# Shaping a minibinder against a GIY-YIG nuclease family protein

The starting design is a 92-residue minibinder that lays two of its strands alongside strands of its target, a GIY-YIG nuclease family protein from Undibacterium.

Target: MDRLRKSQLKFAYKMALPPHGLYVIRNLATGACYVDISTNTTSMLNRHRFELVRGNHRCKAMQQDWKQYGDAGFVMEVLQPLEERAEPDFDYAAALAEMLKQWRENNPALVEKLYNS

Starting design: SIKIEEVTIYLGPEEDEIEYQLDGEEFDSKEELKKEFKKIAKEGKKELKKKGKSDKDLFMNVFYIKNGKKYQAQGASDLDKFIEYLVERIAN

Computed backbone of the complex, before any changes:
Amino acid sequence: MDRLRKSQLKFAYKMALPPHGLYVIRNLATGACYVDISTNTTSMLNRHRFELVRGNHRCKAMQQDWKQYGDAGFVMEVLQPLEERAEPDFDYAAALAEMLKQWRENNPALVEKLYNS
Amino acid sequence: SIKIEEVTIYLGPEEDEIEYQLDGEEFDSKEELKKEFKKIAKEGKKELKKKGKSDKDLFMNVFYIKNGKKYQAQGASDLDKFIEYLVERIAN
């Protein structure tokens, strides 16, 4: 089975990325989470990773755990993509805010363990 | 059995990512899917070693379709924990 491809142009694989949505950074050892919405989830996750690697992330509790458990102890993922809408006036900001609200209501145990409560 | 729609995997440090595809494949169990991801990671490590890169820089960034929606998950270095997590997300 030959699944190997080498990307010659990074632009090609970026076009598969979901833009709007809810994302999580998860500490697999403790179950603690950082959960938020973004208009570009992949860019936001890259920014979080950059700040954690540099050691200057604003969320000090998560930064401490990153140092303690290492990057291998964390997963970052898109939890819920927000579907593109055909309406030109669709309020994505309101839809994202509602998505986060619903997630918090549905996951009270995780809310208690949030880095960014 | 576990039927996957489309999975794209990027392995390696950001400047030398290696791309793998799994399109429309079916696996007998979560264990078989996990074995496939571990095989891909092992093959990617070999390719990176040919280029003089370290396993310490290994990054696995996975894009997949589930129920018609696109998702992303990523993990670093010791990928065994990430792969176990990823299989549960894709298969459930």
């Amino acid at each position: 089975m030959d699944r190997l491809r080498k990307s010659q142009l990074k632009f090609a694989y970026k076009m598969a990325l979901p833009p709007h949505g809810l994302y999580v950074i998860r500490n697999l050892a403790t179950g603690a989470c950082y959960v938020d919405i973004s208009t570009n989830t992949t860019s936001m996750l890259n920014r979080h990773r950059f700040e954690l690697v540099r050691g200057n992330h604003r969320c000090k509790a998560m930064q401490q755990d990153w140092k303690q458990y290492g990057d291998a102890g964390f997963v970052m993922e898109v939890l819920q993509p927000l579907e593109e809408r055909a309406e030109p006036d669709f309020d994505y900001a309101a839809a994202l805010a509602e998505m986060l609200k619903q997630w918090r209501e549905n996951n009270p145990a995780l809310v208690e363990k949030l880095y960014n409560s | 059995s576990i039927k996957i729609e489309e999975v794209t995997i990027y392995l390696g440090p950001e400047e030398d990512e290696i791309e793998y595809q799994l399109d429309g494949e079916e696996f007998d169990s979560k264990e078989e899917l996990k074995k496939e991801f571990k095989k891909i990671a092992k093959e990617g490590k070999k390719e990176l070693k040919k280029k003089g890169k370290s396993d310490k820089d290994l990054f696995m960034n996975v894009f997949y379709i589930k129920n018609g929606k696109k998702y992303q998950a990523q993990g670093a270095s010791d990928l065994d924990k990430f792969i176990e997590y990823l299989v549960e997300r894709i298969a459930n």

The binder's second strand pairs with the target's N-terminal segment at Arg5. Its fourth strand pairs with target Met76 and Val78, and its second helix lies over target Val75 and Glu77. All structures and outcomes here are computed by comparing predicted interfaces, and none is measured. Each trial mutates the working design, the best binder so far.

## The N-terminal segment and the fourth strand

In which direction do L22K and E36I together shift affinity? Upward, by prediction, and this becomes the working design. Binder Leu22, on the second strand, rests against target Arg3, while Glu36, on the first helix, forms a salt bridge with it. Neither replacement keeps a steady contact. The binder shifts, and its Glu19 leaves target Arg5 for Lys10. The new seating may be the benefit, but neither mutation can be credited alone.

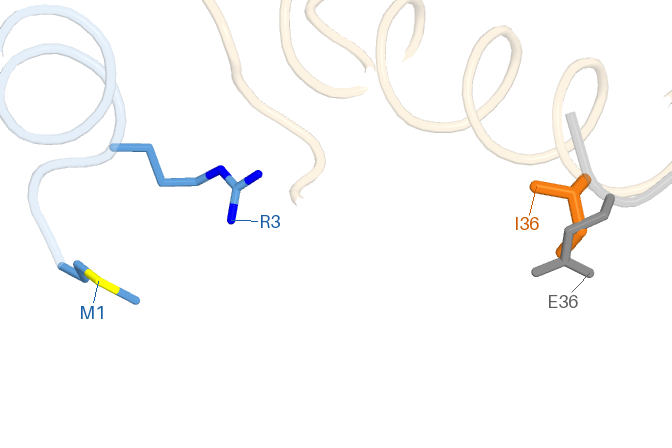
E36I near target Met1 and Arg3, with the old side chain gray, the new one orange and target residues blue. In every panel, a dashed line is a polar contact in that particular model; some don't hold up in repeat predictions, and the text doesn't count them.

Is Q72E bad news for binding? It is neither good nor bad in the prediction, so the working design stands. Although the binder shifts, glutamate on the fourth strand does what glutamine does: it lies against target Thr42, hydrogen-bonds to it and pairs through the backbone with Val78. Both side chains have similar reach and can accept a hydrogen bond.

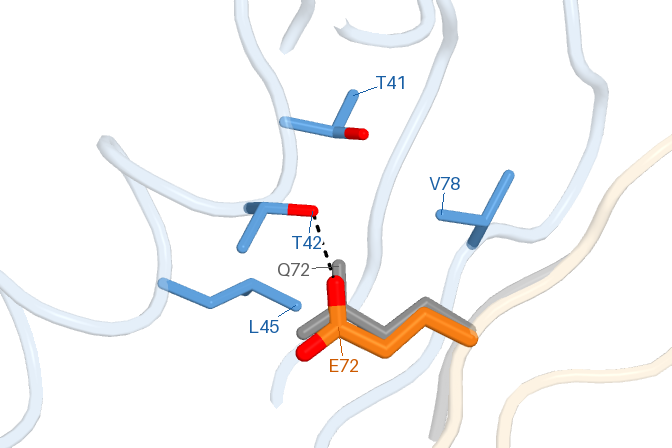
Q72E beside target Thr41, Thr42, Leu45 and Val78.

Would K22L, K70R and Q72E hurt how the binder sticks? No, they should help, and all three are carried forward. The restored Leu22 finds target Leu4, a hydrophobic partner, where lysine had none. Arg70 grazes target Leu17, Pro19, Val78 and Pro81, whereas lysine grazes only Pro81. Glu72 keeps glutamine's contacts, and a shift gives binder Glu17 a salt bridge to target Lys14. Since Q72E alone changes little, the other two probably contribute.

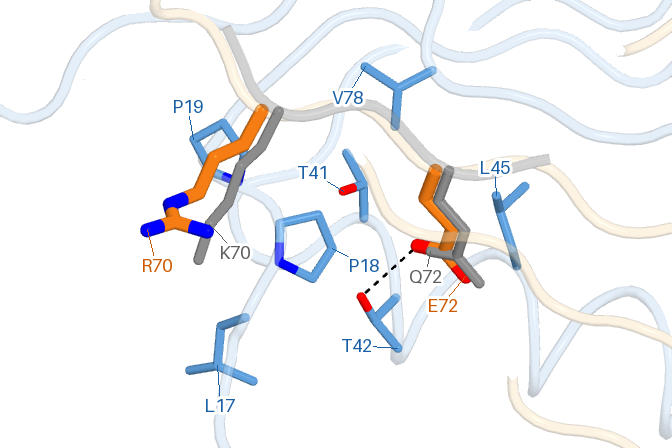
Q72E and K70R near target Leu17, Pro19, Thr42 and Val78.

Do Q21F, F63V and Y85K leave binding better or worse? Far worse, the prediction says, with no reliable placement on the target. Binder Gln21 had hydrogen-bonded to target Arg5, and Phe63 had brushed Ala16 and Thr42. Tyr85, on the second helix, had covered target Leu28 and Val75 while hydrogen-bonding to Arg26 and Glu77. Any of these losses could matter.

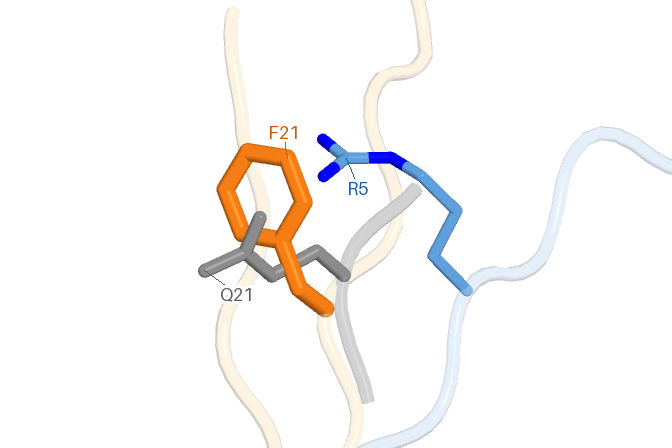
Q21F beside target Arg5, with the variant laid onto the earlier design's pose.

Tighter or looser after Y71A? Much looser is the prediction, and the binder finds no dependable position. Its Tyr71, on the fourth strand, covers target Val78 and Pro81. Alanine's methyl group presumably cannot replace a ring against that nonpolar surface.

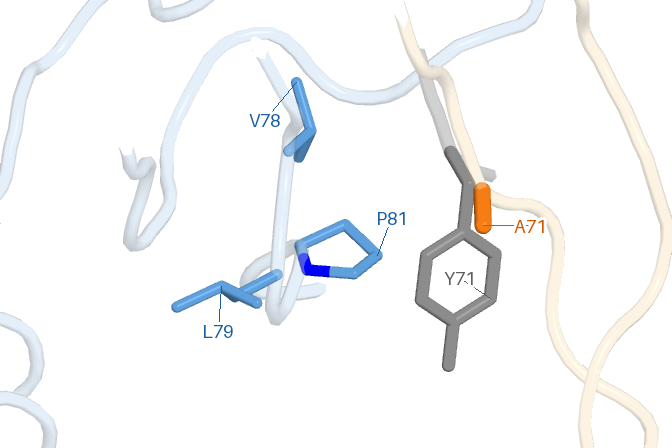
Y71A near target Val78, Leu79 and Pro81.

Which way do E19Q, F59Q and Y71H move affinity? Sharply downward, as modelled. Binder Glu19 had backbone pairing and a further hydrogen bond with target Ser7, but glutamine only skims that segment. Gln59 sits closer to target Arg49 than phenylalanine does, while the smaller, more polar His71 loses tyrosine's firm contact with Val78 and Pro81. Both paired strands give something up, and the binder shifts.

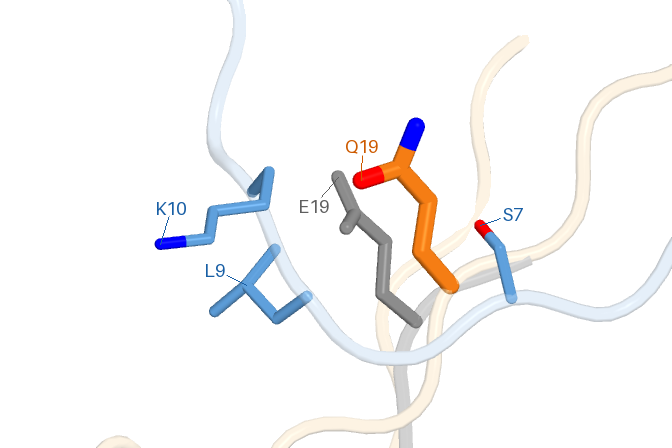
E19Q near target Ser7, Leu9 and Lys10.

Are F59Q, E72T and A76K bad news? Yes, very bad in the prediction, which yields no trustworthy complex. Binder Phe59 had only brushed target Arg49, and Ala76 had rested on Asp71. Threonine at 72 may be too short to reach target Thr42, though this trial cannot separate the causes.

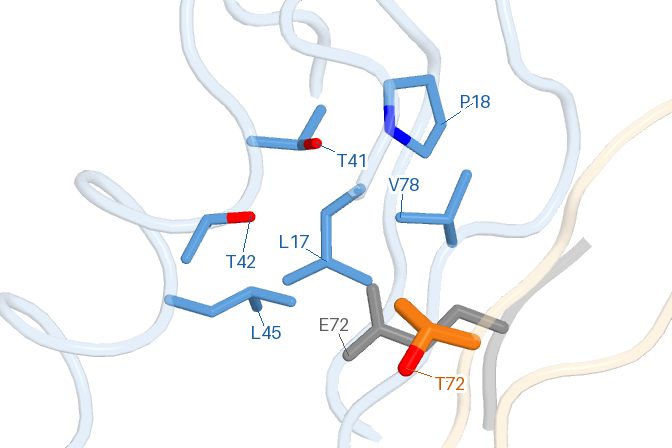
E72T near target Thr41, Thr42, Leu45 and Val78.

Would E72D hurt? Yes, it is predicted to hurt severely, leaving the binder without a settled position. Aspartate keeps the charge but is one methylene shorter. Since uncharged glutamine serves here, reach toward target Thr42 appears to matter more than charge.

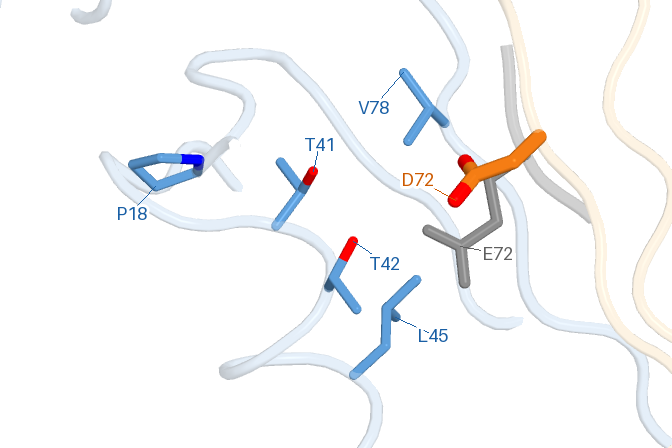
E72D near target Thr41, Thr42, Leu45 and Val78.

## The second helix and the paired strands

Is binding better or worse with D16E and Y85S? It is predicted to be far worse, with no convincing arrangement of the pair. Binder Asp16, in a loop, has no lasting target contact, so suspicion falls on position 85. Serine keeps a hydroxyl but lacks the ring that covers target Leu28 and Val75 and carries that hydroxyl toward Arg26 and Glu77.

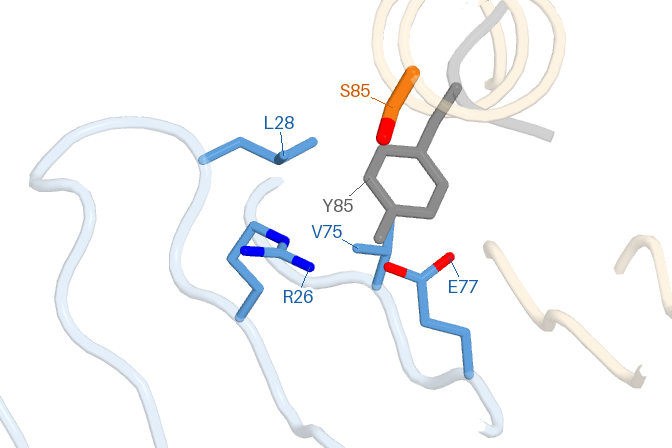
Y85S near target Arg26, Leu28, Val75 and Glu77.

Tighter or looser after Q21F, R70L and A73H? Much looser by prediction, and the placement is uncertain. Phenylalanine cannot make Gln21's side-chain hydrogen bond to target Arg5, and leucine shortens Arg70's reach. Histidine may crowd the spot where binder Ala73 meets target Glu77. No single mutation can be blamed.

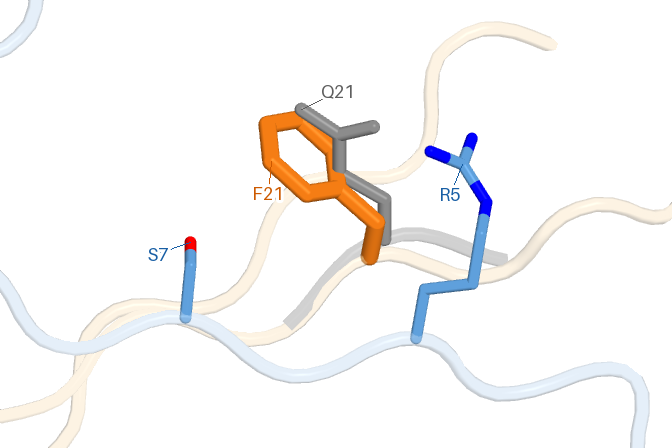
Q21F near target Arg5 and Ser7, with the variant laid onto the earlier design's pose.

In which direction does Y85D take affinity? Steeply downward in the model, which cannot seat the binder reliably. This single mutation shows that position 85 matters by itself. Aspartate might attract target Arg26, but it would leave Leu28 and Val75 uncovered and bring negative charge near Glu77.

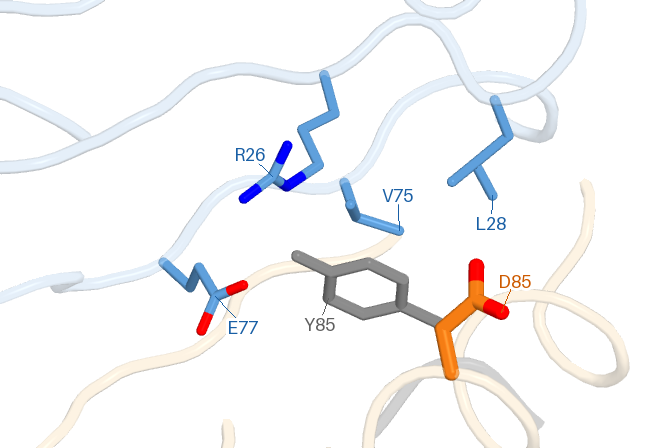
Y85D near target Arg26, Leu28, Val75 and Glu77, with the variant laid onto the earlier design's pose.

## The fourth strand and the loop beside target Arg3

Are Y10Q, D23Q and E72Y bad news? Yes, the predicted loss is large. Gln10 gives up tyrosine's contacts with target Leu9 and Lys14. Gln23 loses aspartate's backbone bonds to target Arg3 and its salt bridge to Arg5. Tyr72 keeps the strand pairing and touches target Leu17 and Leu45, but drops the hydrogen bond to Thr42. The binder shifts, and the added nonpolar contact apparently fails to compensate.

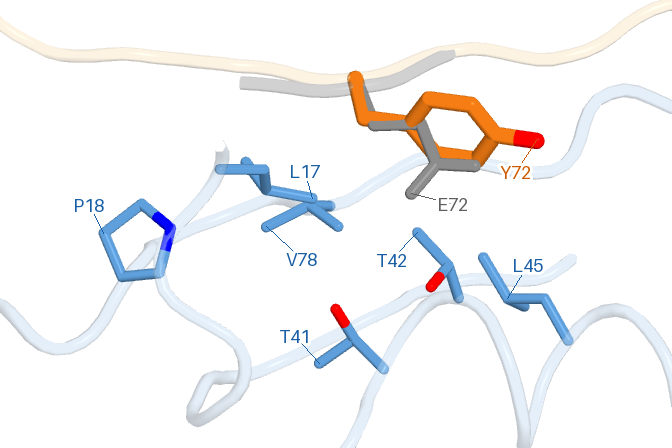
E72Y among target Leu17, Thr42, Leu45 and Val78.

Would Q21D, D23Y and E72F hurt? Yes, they are expected to. Binder Asp21 keeps only backbone pairing with target Arg5, and Tyr23 holds no steady contact. Phe72 lies against target Leu17, Thr42 and Val78 but has no side-chain group for hydrogen bonding. Polar contacts disappear at all three positions, so the cost may be shared.

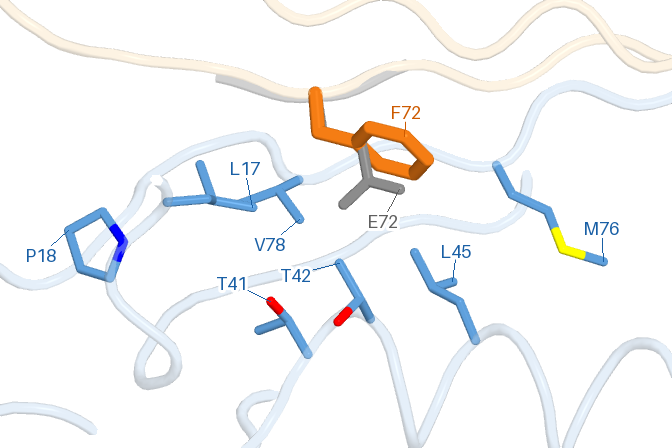
E72F among target Leu17, Thr42 and Val78.

Do F27Q and E72Y leave binding better or worse? Worse, as computed. Binder Phe27 lies against target Arg3, a good partner for an aromatic ring, and glutamine lets go. Tyr72 touches target Thr42 and Leu45, again without the hydrogen bond. Every variant with a ring at 72 loses that bond and ground overall, though always alongside other mutations.

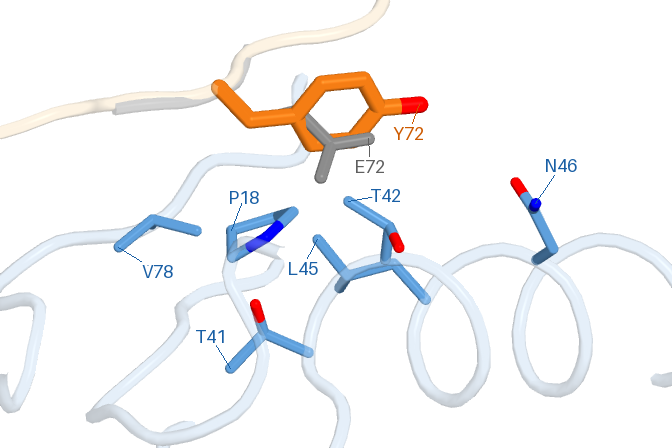
E72Y near target Thr42, Leu45 and Val78.

Tighter or looser after Y71W and A73L? Looser, the prediction says. Binder Trp71 still covers target Val78 and Pro81, and Leu73 still meets Glu77. Farther away, however, binder Gln21 and Asp23 lose backbone pairing with target Arg5 and Arg3. The extra bulk may disturb the fit, but the local contacts do not explain the loss.

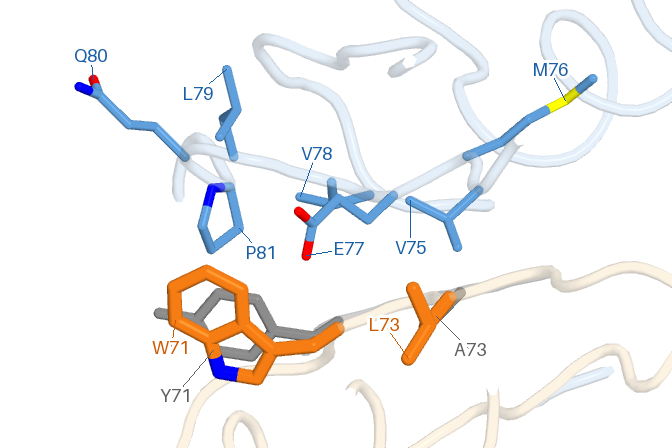
Y71W and A73L along the target stretch from Val75 to Pro81.

Which way does A76Y shift affinity? Upward by prediction, and the mutation joins the working design. Alanine, near the end of the fourth strand, touches only target Asp71. Tyrosine keeps that contact and adds Arg49, Trp66 and Met76. Its ring probably fills spare room among arginine, aromatic and sulfur-containing side chains, all favorable neighbors for it.

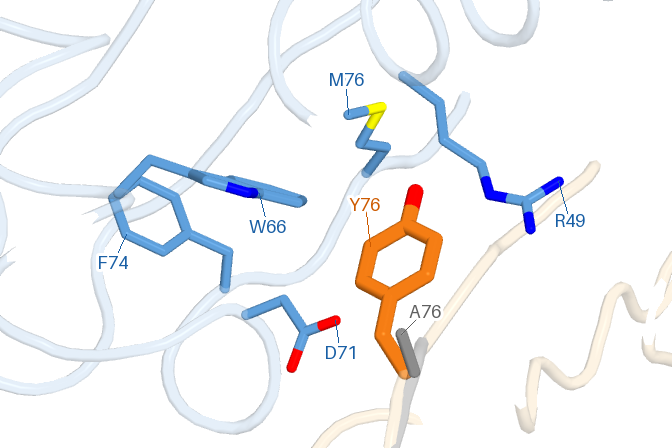
A76Y among target Arg49, Trp66, Asp71 and Met76.

Are Y10K, D23N and G24A bad news? No, predicted binding is about equal, and the working design is kept. Binder Tyr10 now only grazes target Ala12, and neither Lys10 nor either residue at 24 has a steady partner. Asn23 loses aspartate's contacts with target Arg3 and Arg5, salt bridge included. Those contacts therefore look dispensable here, which cautions against blaming earlier losses on them.

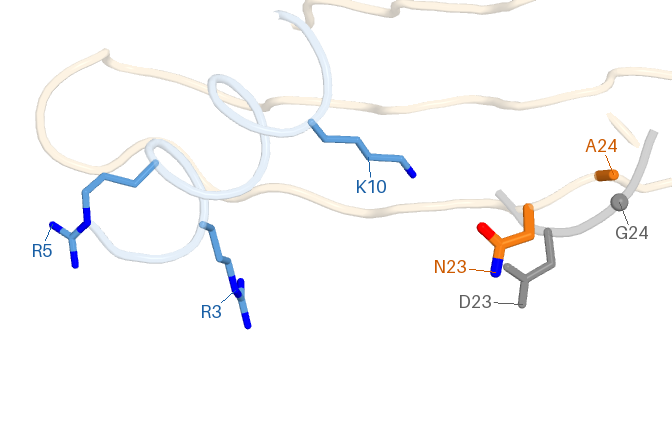
D23N and G24A near target Arg3, Arg5 and Lys10.

## The second helix and the middle of the fourth strand

Would Y85W hurt? Yes, it is predicted to. Tryptophan still covers target Leu28, Val75 and Glu77, but loses tyrosine's hydrogen bonds to Arg26 and Glu77. Binder Arg89 also ends up near the like charge of target Arg26. The loss is milder than with lysine, serine or aspartate, suggesting that the ring does much of the work and the hydroxyl adds to it.

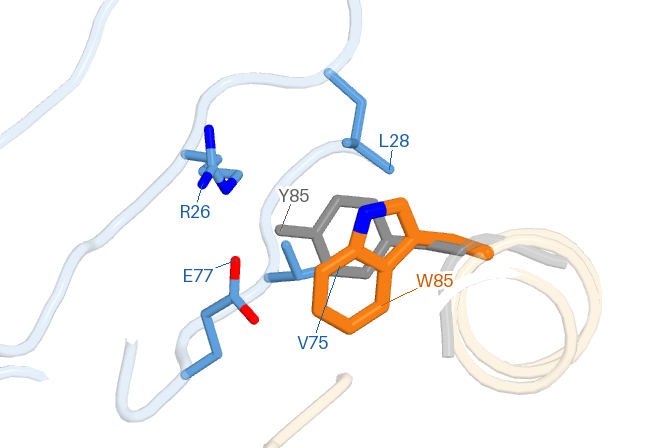
Y85W near target Arg26, Leu28, Val75 and Glu77.

Do D23V and Q74E leave binding better or worse? Far worse in the prediction. Binder Val23 loses the contacts with target Arg3 and Arg5. Glu74 keeps backbone pairing with target Met76 but loses glutamine's hydrogen bond to Asn46, and binder Arg89 draws back from target Glu77. Because losing Asp23's contacts is tolerated with asparagine, Q74E is the stronger suspect, although valine could strain the loop.

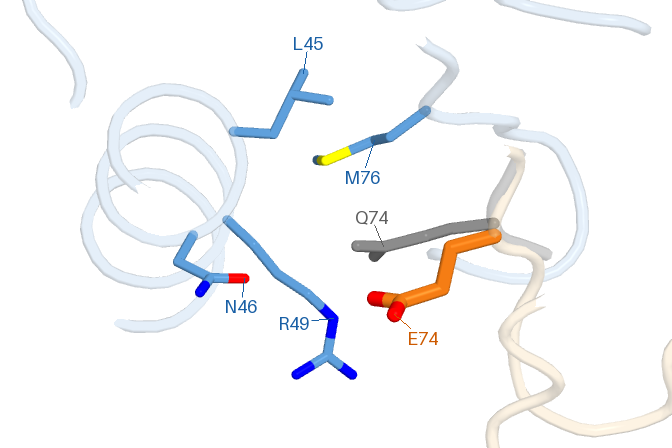
Q74E near target Leu45, Asn46, Arg49 and Met76.

## What this target wants

The best design overall differs from the start by E36I, K70R, Q72E and A76Y. Its interface is confidently modelled, and its predicted binding is far better.

Final design: SIKIEEVTIYLGPEEDEIEYQLDGEEFDSKEELKKIFKKIAKEGKKELKKKGKSDKDLFMNVFYIKNGKRYEAQGYSDLDKFIEYLVERIAN

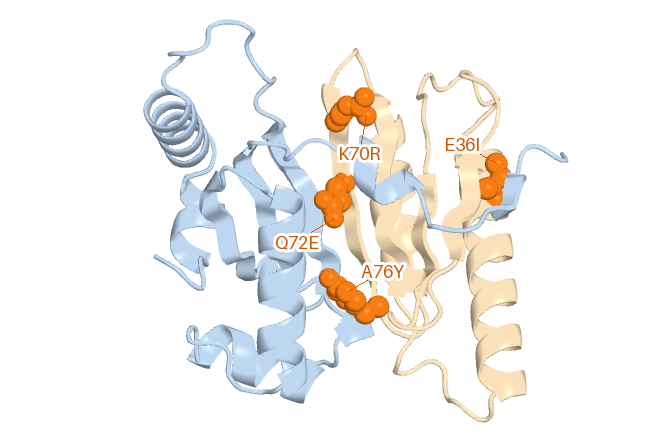
The final complex, with the target pale blue, the binder pale orange and side chains that differ from the start as orange spheres.

The predictions favor a binder that pairs with the target along two strands: binder Glu19 and Gln21 with target Ser7 and Arg5, and binder Glu72 and Gln74 with target Val78 and Met76. Position 72 wants the reach of glutamate or glutamine to hydrogen-bond to target Thr42. Glutamine at 74, bonded to target Asn46, seems worth keeping.

They also favor three tyrosines on the binder: Tyr71 against target Pro81, Tyr76 among target Arg49, Trp66 and Met76, and Tyr85 over target Leu28 and Val75, bonded to Arg26 and Glu77. Binder positions 10, 23 and 24 tolerate some change.

The predictions argue against shortening the side chain at 71 or 72 and against replacing Tyr85. Less certainly, since the mutations come in groups, they disfavor rings at 72, bulk at 73 and the loss of Gln21.